User: A phenylalanine beside a tryptophan marks the site on this target, a DUF924 domain-containing protein from Pseudomonadota.

Target: MIDHPLVENILTFWFTSPTSKTYGKRQPMWFNSTPKIDQEIKLRYEKILEEAKKGSFENLQETPEGILALILLFDQFPRNMFRDSDKAYQTDDKARNLAQKAIDLRFDQKLPIFMRPFIYLPFEHSENLKDQEKSVALFETLGDEQSFSYATLHQDVIKRFGRFPFRNKSLHRVSTEAEIAFMKEPRMF

Starting minibinder: FYKEYKELLKYLKENADKFTEEELAEIFYDNIFSHVAPNVEPGSELGKFLYKQATEFEELLEKKQ

Modelled complex:
């Protein structure tokens, strides 16, 4: 049993309960979302995220489960709650710092392999090329060809444009002609 | 790819009575799991497409109940 209620709440929501038939399996909401799922995440975690931005819950980073829960709170859940807004990205730096700490402390190695991608995603989500190199190396260790290929596609976009063109509207950035053409390709990643 | 997903969802809408809710979900998500990595960028064309398709699929399940 995880010792902190918030950690247990976040992890059983995202990964299901350890006693569930779906535990350890792919969850549909990892691949796409719906307005219903986005609203549930917002109802559960929007206020908690605001408190965490002010420094609440920092002690949770002292365990593998706690640091993973915080990474989800700062990286994943804002993307669900604040779709099409710059608010989706405001805590990416916090998530990346926690991801680096988890790797430095080898906390990722103490988690089931199906949870580890979510520790590494903050690097895949970074517009920094060195973070992308880190992402590709980390996803290669997981032995899942789809997620490794996806990491290399993210790296290729940063190599090409220095940023993710899909965020330009949300971040109020003017897209170049090359970025506009890229965004019109039917197979994006 | 996009055409195949649209045709699949149309088929499931037209034939929902032939399947349980669990069977519908399995058919719909099996194709996604086979071709898409987790955490597709929400603002990308693929991300927007998948969001729209999953939304329509949820509406289908709600009507079936």
């Amino acid at each position: 049993m995880i010792d902190h209620p918030l950690v247990e709440n976040i992890l059983t929501f995202w990964f299901t309960s350890p006693t569930s038939k779906t535990y350890g399996k792919r969850q549909p909401m990892w691949f796409n979302s719906t307005p219903k799922i986005d609203q549930e995440i917002k109802l559960r975690y929007e206020k908690i995220l605001e408190e965490a931005k002010k420094g609440s819950f920092e002690n949770l980073q002292e365990t593998p489960e706690g640091i993973l829960a915080l990474i989800l709170l700062f990286d994943q859940f804002p993307r669900n709650m604040f779709r099409d807004s710059d608010k989706a990205y405001q805590t990416d730096d916090k998530a990346r710092n926690l991801a680096q700490k988890a790797i430095d402390l080898r906390f990722d190695q103490k988690l089931p392999i199906f949870m580890r991608p979510f520790i590494y995603l903050p690097f895949e989500h970074s517009e920094n090329l060195k973070d992308q190199e880190k992402s590709v190396a980390l996803f290669e260790t997981l032995g899942d060809e789809q997620s490794f290929s996806y990491a290399t596609l993210h790296q290729d976009v940063i190599k090409r444009f220095g940023r993710f063109p899909f965020r330009n509207k949300s971040l109020h950035r003017v897209s170049t002609e090359a970025e506009i053409a890229f965004m019109k390709e039917p197979r994006m990643f | 790819f996009y055409k195949e997903y649209k045709e699949l969802l149309k088929y499931l809408k037209e034939n929902a009575d032939k399947f349980t809710e669990e069977e519908l979900a399995e058919i719909f998500y099996d194709n996604i799991f086979s071709h898409v990595a987790p955490n597709v960028e929400p603002g990308s064309e693929l991300g927007k497409f998948l969001y729209k398709q999953a939304t329509e699929f949820e509406e289908l399940l709600e009507k079936k109940q």

How do they fit together?

Reply: The binder's second and third helices lie against the target's stretch from Arg26 to Asp38, which includes that pair, Trp30 and Phe31. The loop between these helices reaches toward target Tyr89, Tyr150 and Phe166. All structures and outcomes here are computed, and none is confirmed by experiment. Each binder mutant is compared with the parent sequence, meaning the best design so far.

User: What comes of changing phenylalanine 33 to leucine, asparagine 39 to methionine and glycine 43 to isoleucine?

Reply: Predicted binding is reduced. In the parent sequence, Phe33 of the second helix rests on target Arg26, Gln27, Pro28 and Phe31. In the loop, Asn39 shares a backbone hydrogen bond with target Trp30, and Gly43 grazes target Phe166. The mutant cannot be placed reliably, and no single change can be blamed.

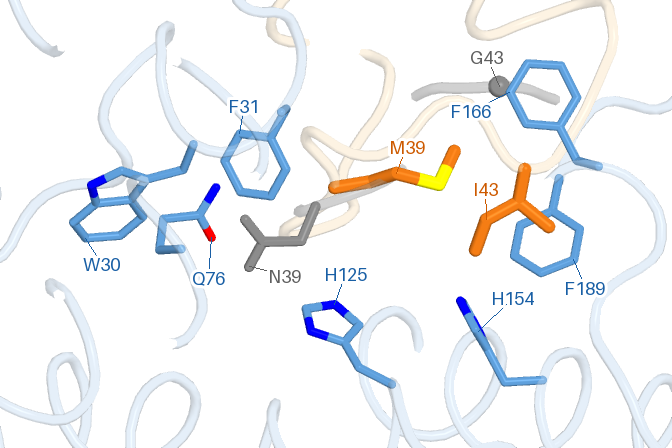
Asparagine 39 to methionine and glycine 43 to isoleucine, with old side chains gray, new ones orange, and target residues including Trp30, Phe31 and Phe166 blue. Here and below, any dashes link polar atoms that lie close in one sampled model; a bond that most other predictions lack is treated as absent in the text.

User: And valine 36 to serine?

Reply: Predicted binding is about unchanged. Either side chain at this loop position only brushes target Phe31 and Gln146, so the swap probably has little to disturb.

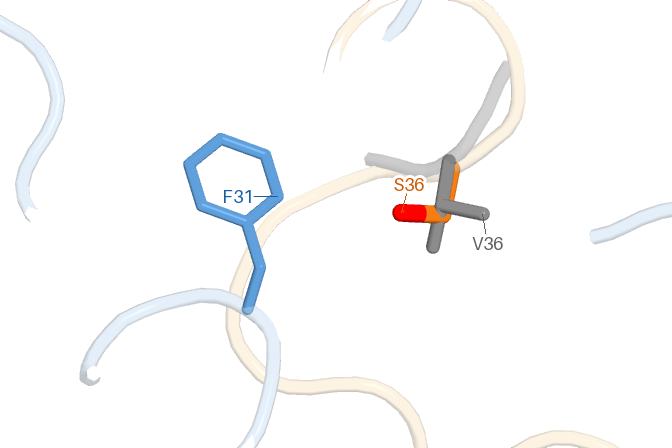
Valine 36 to serine, beside target Phe31.

User: What about phenylalanine 33 to methionine?

Reply: The change is computed to be roughly neutral. Methionine keeps the backbone hydrogen bond to target Arg26 and still lies against Arg26 and Phe31, though it leaves Gln27 and Pro28. Elsewhere, some packing is lost while binder Glu41 gains a salt bridge to target Arg79. A flexible nonpolar chain seems an adequate substitute, but the parent sequence stays.

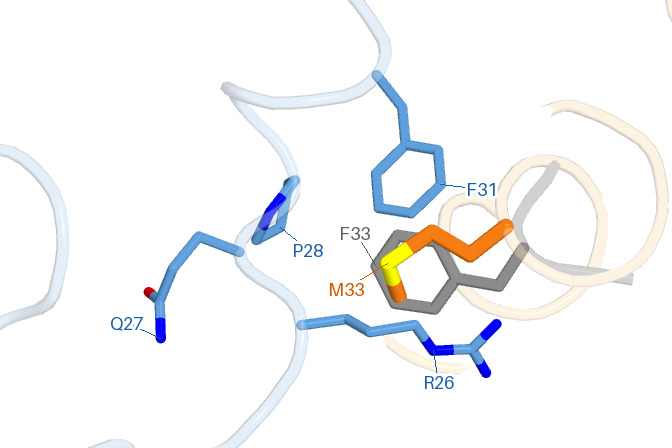
Phenylalanine 33 to methionine, with target Arg26, Gln27, Pro28 and Phe31.

User: How about valine 40 to serine, glutamate 41 to aspartate and glycine 43 to aspartate?

Reply: This mutant is predicted to bind more tightly and becomes the parent sequence. Ser40 gives up valine's contact with target Tyr150. Asp41 keeps the hydrogen bond to target Tyr89 and the salt bridge to Arg167. Asp43 adds hydrogen bonds to target Tyr89 and Ser170, and both aspartates meet target Phe166. The added bonds may outweigh repulsion between Asp43 and target Asp84, though no change is isolated.

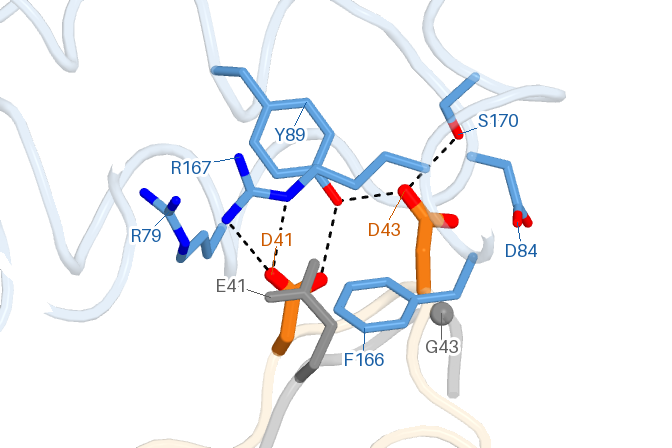
Glutamate 41 to aspartate and glycine 43 to aspartate, near target Asp84, Tyr89, Phe166, Arg167 and Ser170.

User: What follows from proline 42 to glutamate, glutamate 45 to methionine, tyrosine 51 to tryptophan and glutamate 58 to aspartate?

Reply: Together they are expected to hurt badly, and no dependable complex emerges. In the parent sequence, Pro42 leans on target Arg79, while Glu45 makes little contact. On the third helix, Tyr51 lies along target Ser33 to Pro35 and hydrogen-bonds to Asp38, and binder Glu58 bonds to target Thr34. Losing proline's rigidity or tyrosine's hydroxyl could each contribute.

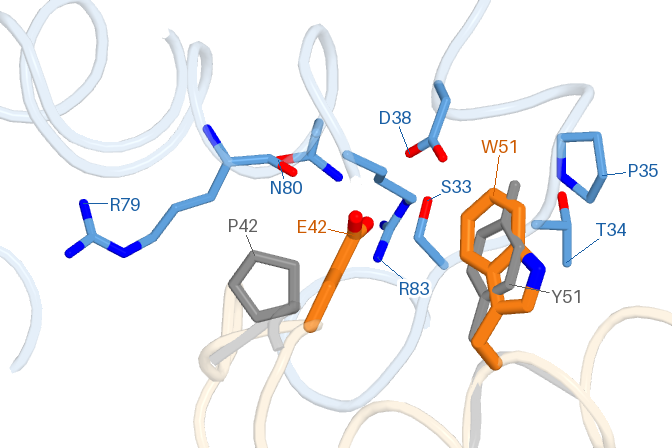
Tyrosine 51 to tryptophan and proline 42 to glutamate, overlaid on the parent's pose near target Pro35, Asp38, Arg79 and Arg83.

User: And phenylalanine 33 to proline, serine 44 to lysine and glutamate 45 to serine?

Reply: Predicted binding is greatly reduced, with no trustworthy placement. The changes remove the ring lying on target Pro28 and Phe31 and put a long, charged chain where Ser44 meets target Phe166. Proline may also distort the second helix, since it lacks a backbone amide hydrogen.

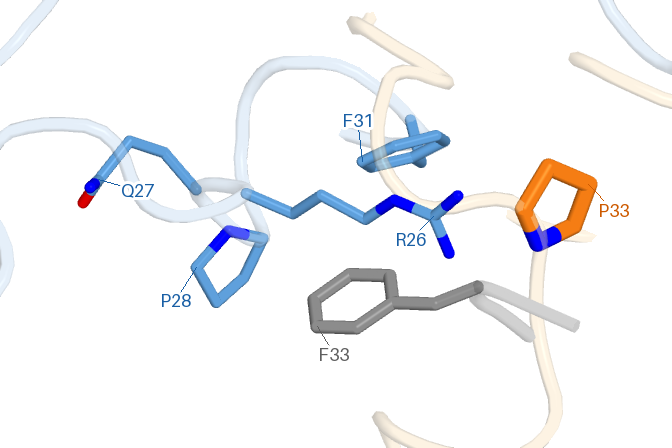
Phenylalanine 33 to proline, overlaid on the parent's pose beside target Arg26, Pro28 and Phe31.

User: What about aspartate 41 to asparagine, glutamate 45 to leucine and glutamate 58 to leucine?

Reply: The set is computed to be strongly unfavorable. It removes the charge that pairs with target Arg167 and the carboxylate that bonds to target Thr34 beside Lys36. Those losses are plausible causes, but the mutant's position is too uncertain to tell.

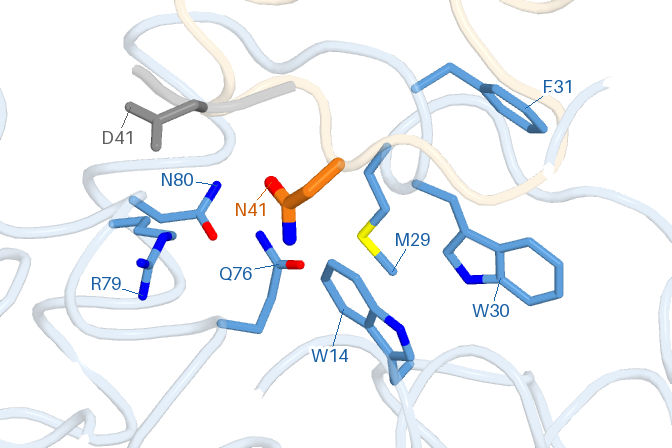
Aspartate 41 to asparagine, overlaid on the parent's pose with target Trp30, Phe31, Gln76 and Arg79.

User: What does leucine 50 to histidine do?

Reply: The mutant is predicted to bind more weakly. Leucine, on the third helix, only skims target Phe31 and Asn32, whereas histidine sits against Asn32 with a backbone hydrogen bond. These contacts do not explain the loss.

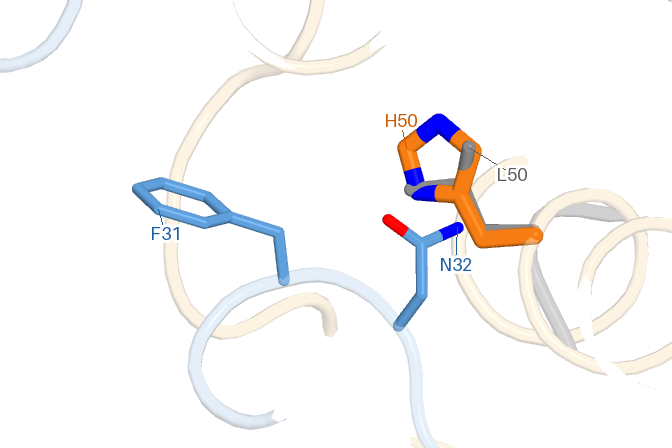
Leucine 50 to histidine, beside target Phe31 and Asn32.

User: How do glutamate 45 to valine, alanine 54 to phenylalanine and threonine 55 to asparagine fare?

Reply: Predicted binding is essentially unchanged, so the parent sequence stays. On the third helix, Phe54 keeps alanine's contact with target Asn32 and also reaches Pro28. Binder Asn55 rests on target Pro35 as threonine does, and position 45 remains at the margin.

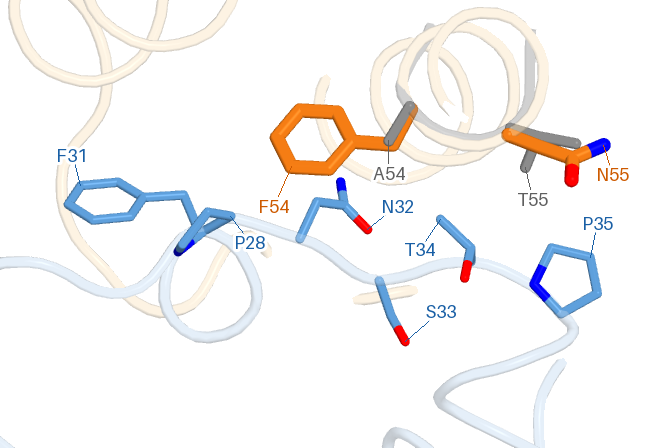
Alanine 54 to phenylalanine and threonine 55 to asparagine, near target Pro28, Asn32 and Pro35.

User: And alanine 54 to phenylalanine alone?

Reply: This is expected to help greatly, and it is carried forward. The ring spans target Pro28 and Asn32, probably covering surface that a methyl group cannot reach. In the binder's loop, Ser40 gains a hydrogen bond to target Gln76, while Asn39 loses its bond to target Trp30. The previous mutant's other changes, singly or together, apparently cancel the benefit.

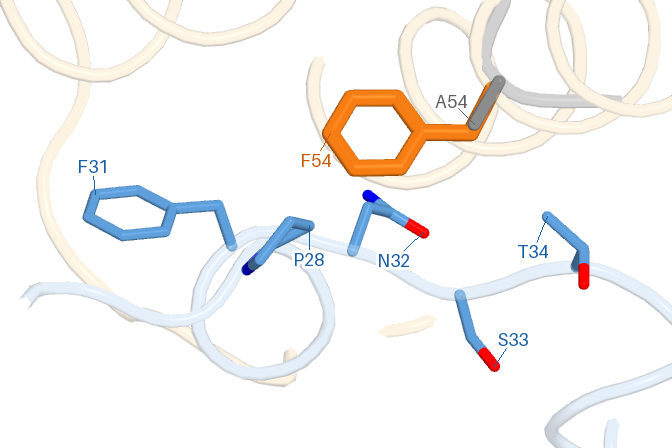
Alanine 54 to phenylalanine, with target Pro28, Phe31 and Asn32.

User: What about histidine 35 to arginine?

Reply: It is expected to make little difference and is not kept. Both residues, at the end of the second helix, only graze target Gln146 and Met188. Binder Ser40 loses its bond to target Gln76, suggesting that this bond is dispensable.

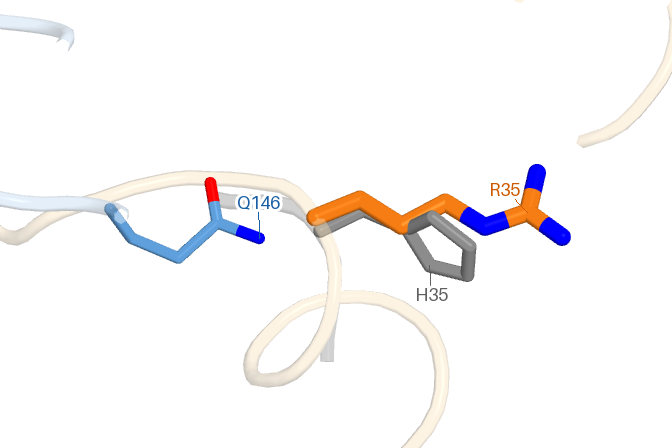
Histidine 35 to arginine, beside target Gln146.

User: What happens with tyrosine 2 to lysine, serine 34 to arginine, histidine 35 to asparagine and phenylalanine 54 to glutamate?

Reply: The combination is computed to be unfavorable. Lys2, on the first helix, loses tyrosine's hydrogen bond to the backbone of target Arg187. Binder Glu54 meets target Ser33 instead of Pro28 and Asn32. Contacts at positions 34 and 35 alter little, so the lost aromatic residues are the likelier causes.

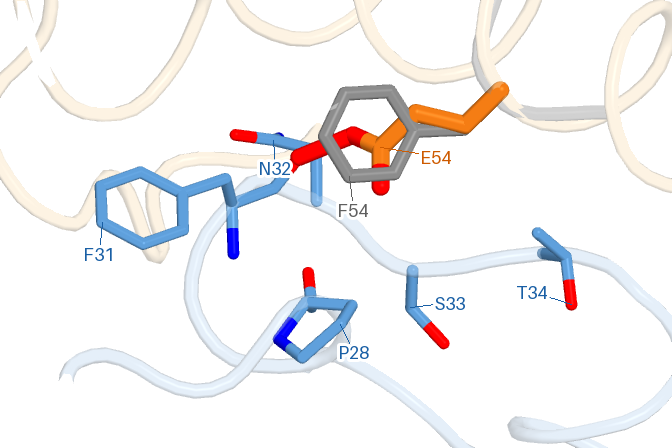
Phenylalanine 54 to glutamate, near target Pro28, Asn32 and Ser33.

User: And leucine 46 to valine, leucine 50 to proline and glutamate 58 to proline?

Reply: This mutant is predicted to bind far more weakly and has no reliable docked arrangement. In the parent sequence, Leu46 lies on target Tyr150 and Met188, Leu50 meets target Asn32, and Glu58 bonds to target Thr34. Prolines within the third helix could disrupt the scaffold that presents all of these.

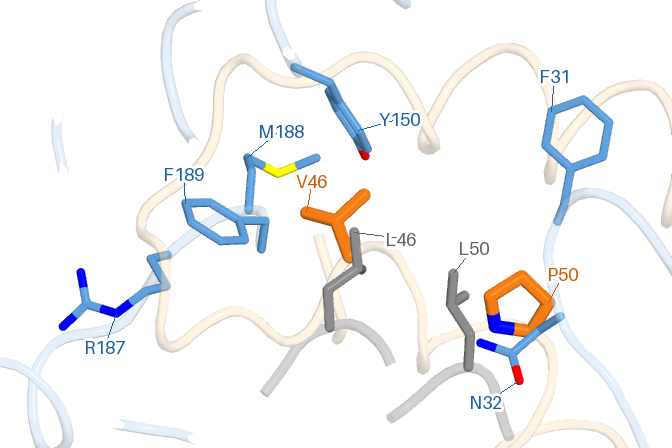
Leucine 46 to valine and leucine 50 to proline, overlaid on the parent's pose near target Asn32, Tyr150 and Met188.

User: What does valine 36 to glycine do?

Reply: Predicted binding is improved, and glycine joins the parent sequence. Valine's packing against target Phe31 and Tyr150 gives way to a backbone hydrogen bond with Gln146. Binder Asn39 regains its bond to target Trp30, and Phe54 reaches target Phe31. Since serine here is neutral in an earlier parent, glycine's backbone freedom may matter more than simply shedding valine.

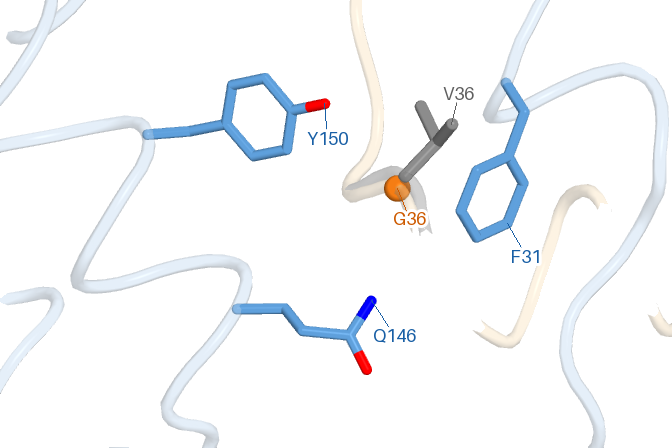
Valine 36 to glycine, with target Phe31, Gln146 and Tyr150.

User: How about glutamate 21 to lysine, serine 44 to threonine, glutamate 45 to proline and glutamate 58 to aspartate?

Reply: These are expected to help, and all are carried forward. Where glutamate hardly makes contact, Pro45 nestles against target Phe166, Arg187, Met188 and Phe189. It sits at the start of the third helix, where proline is generally well tolerated. Binder Thr44 shifts from target Phe166 to Phe189, and Leu46 gains a backbone bond with target Met188. Asp58 loses the bond to target Thr34, and position 21 has no lasting contact either way. Proline is a plausible contributor, but its effect is not isolated.

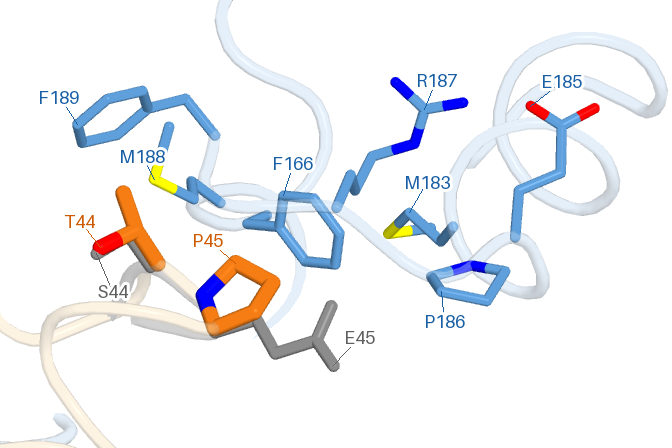
Glutamate 45 to proline and serine 44 to threonine, near target Phe166, Arg187, Met188 and Phe189.

User: And phenylalanine 54 to glutamine?

Reply: Predicted binding is sharply reduced. Glutamine hydrogen-bonds to target Asn32 and touches Thr34, but gives up the ring's contacts with Pro28, Phe31 and Ser33. A polar bond seems a poor replacement for covering the nonpolar rings of this patch.

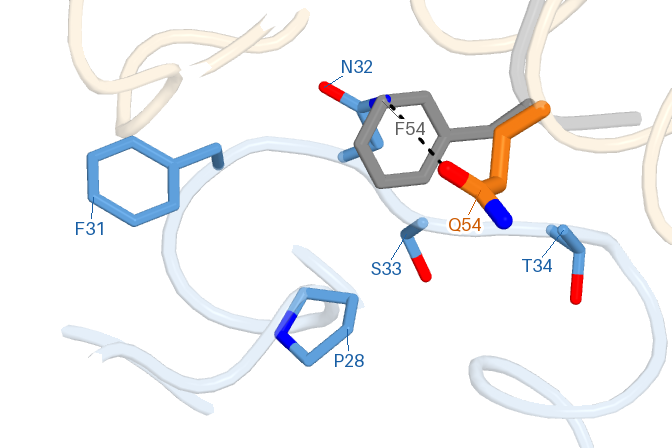
Phenylalanine 54 to glutamine, with target Pro28, Phe31, Asn32 and Thr34.

User: Which design comes out best overall?

Reply: The current parent sequence, which is predicted to bind far more tightly than the start. It carries Lys21, Gly36, Ser40, Asp41, Asp43, Thr44, Pro45, Phe54 and Asp58, and its interface is modelled with confidence.

Final design: FYKEYKELLKYLKENADKFTKEELAEIFYDNIFSHGAPNSDPDTPLGKFLYKQFTEFDELLEKKQ

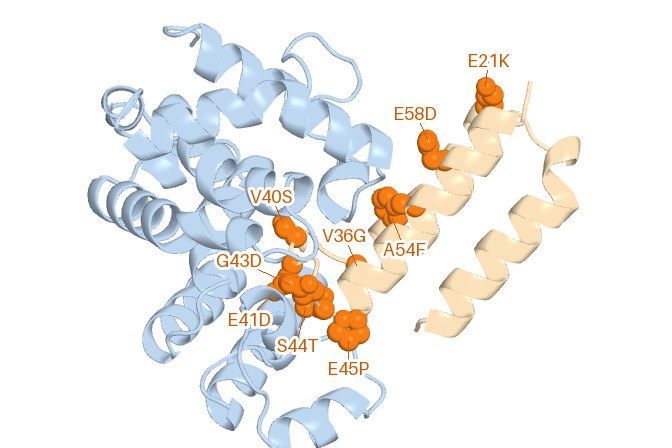
The whole final complex, with the target pale blue, the binder pale orange and side chains that differ from the start as orange spheres.

User: What does this target want from a binder?

Reply: The predictions favor nonpolar cover over target Pro28 and Phe31, most clearly from phenylalanine at binder position 54, with phenylalanine or methionine at 33. In the loop they favor glycine at 36. On evidence from grouped changes, they also favor aspartates at 41 and 43, facing target Tyr89, Arg167 and Ser170, and proline at 45, against target Phe166 and Arg187 to Phe189. Binder Pro38, Pro42, Leu46 and Tyr51 supply further packing, though none is tested alone. The predictions argue against polar replacements at 54, histidine at 50 and, less directly, prolines inside the second or third helix or loss of the negative charge at 41.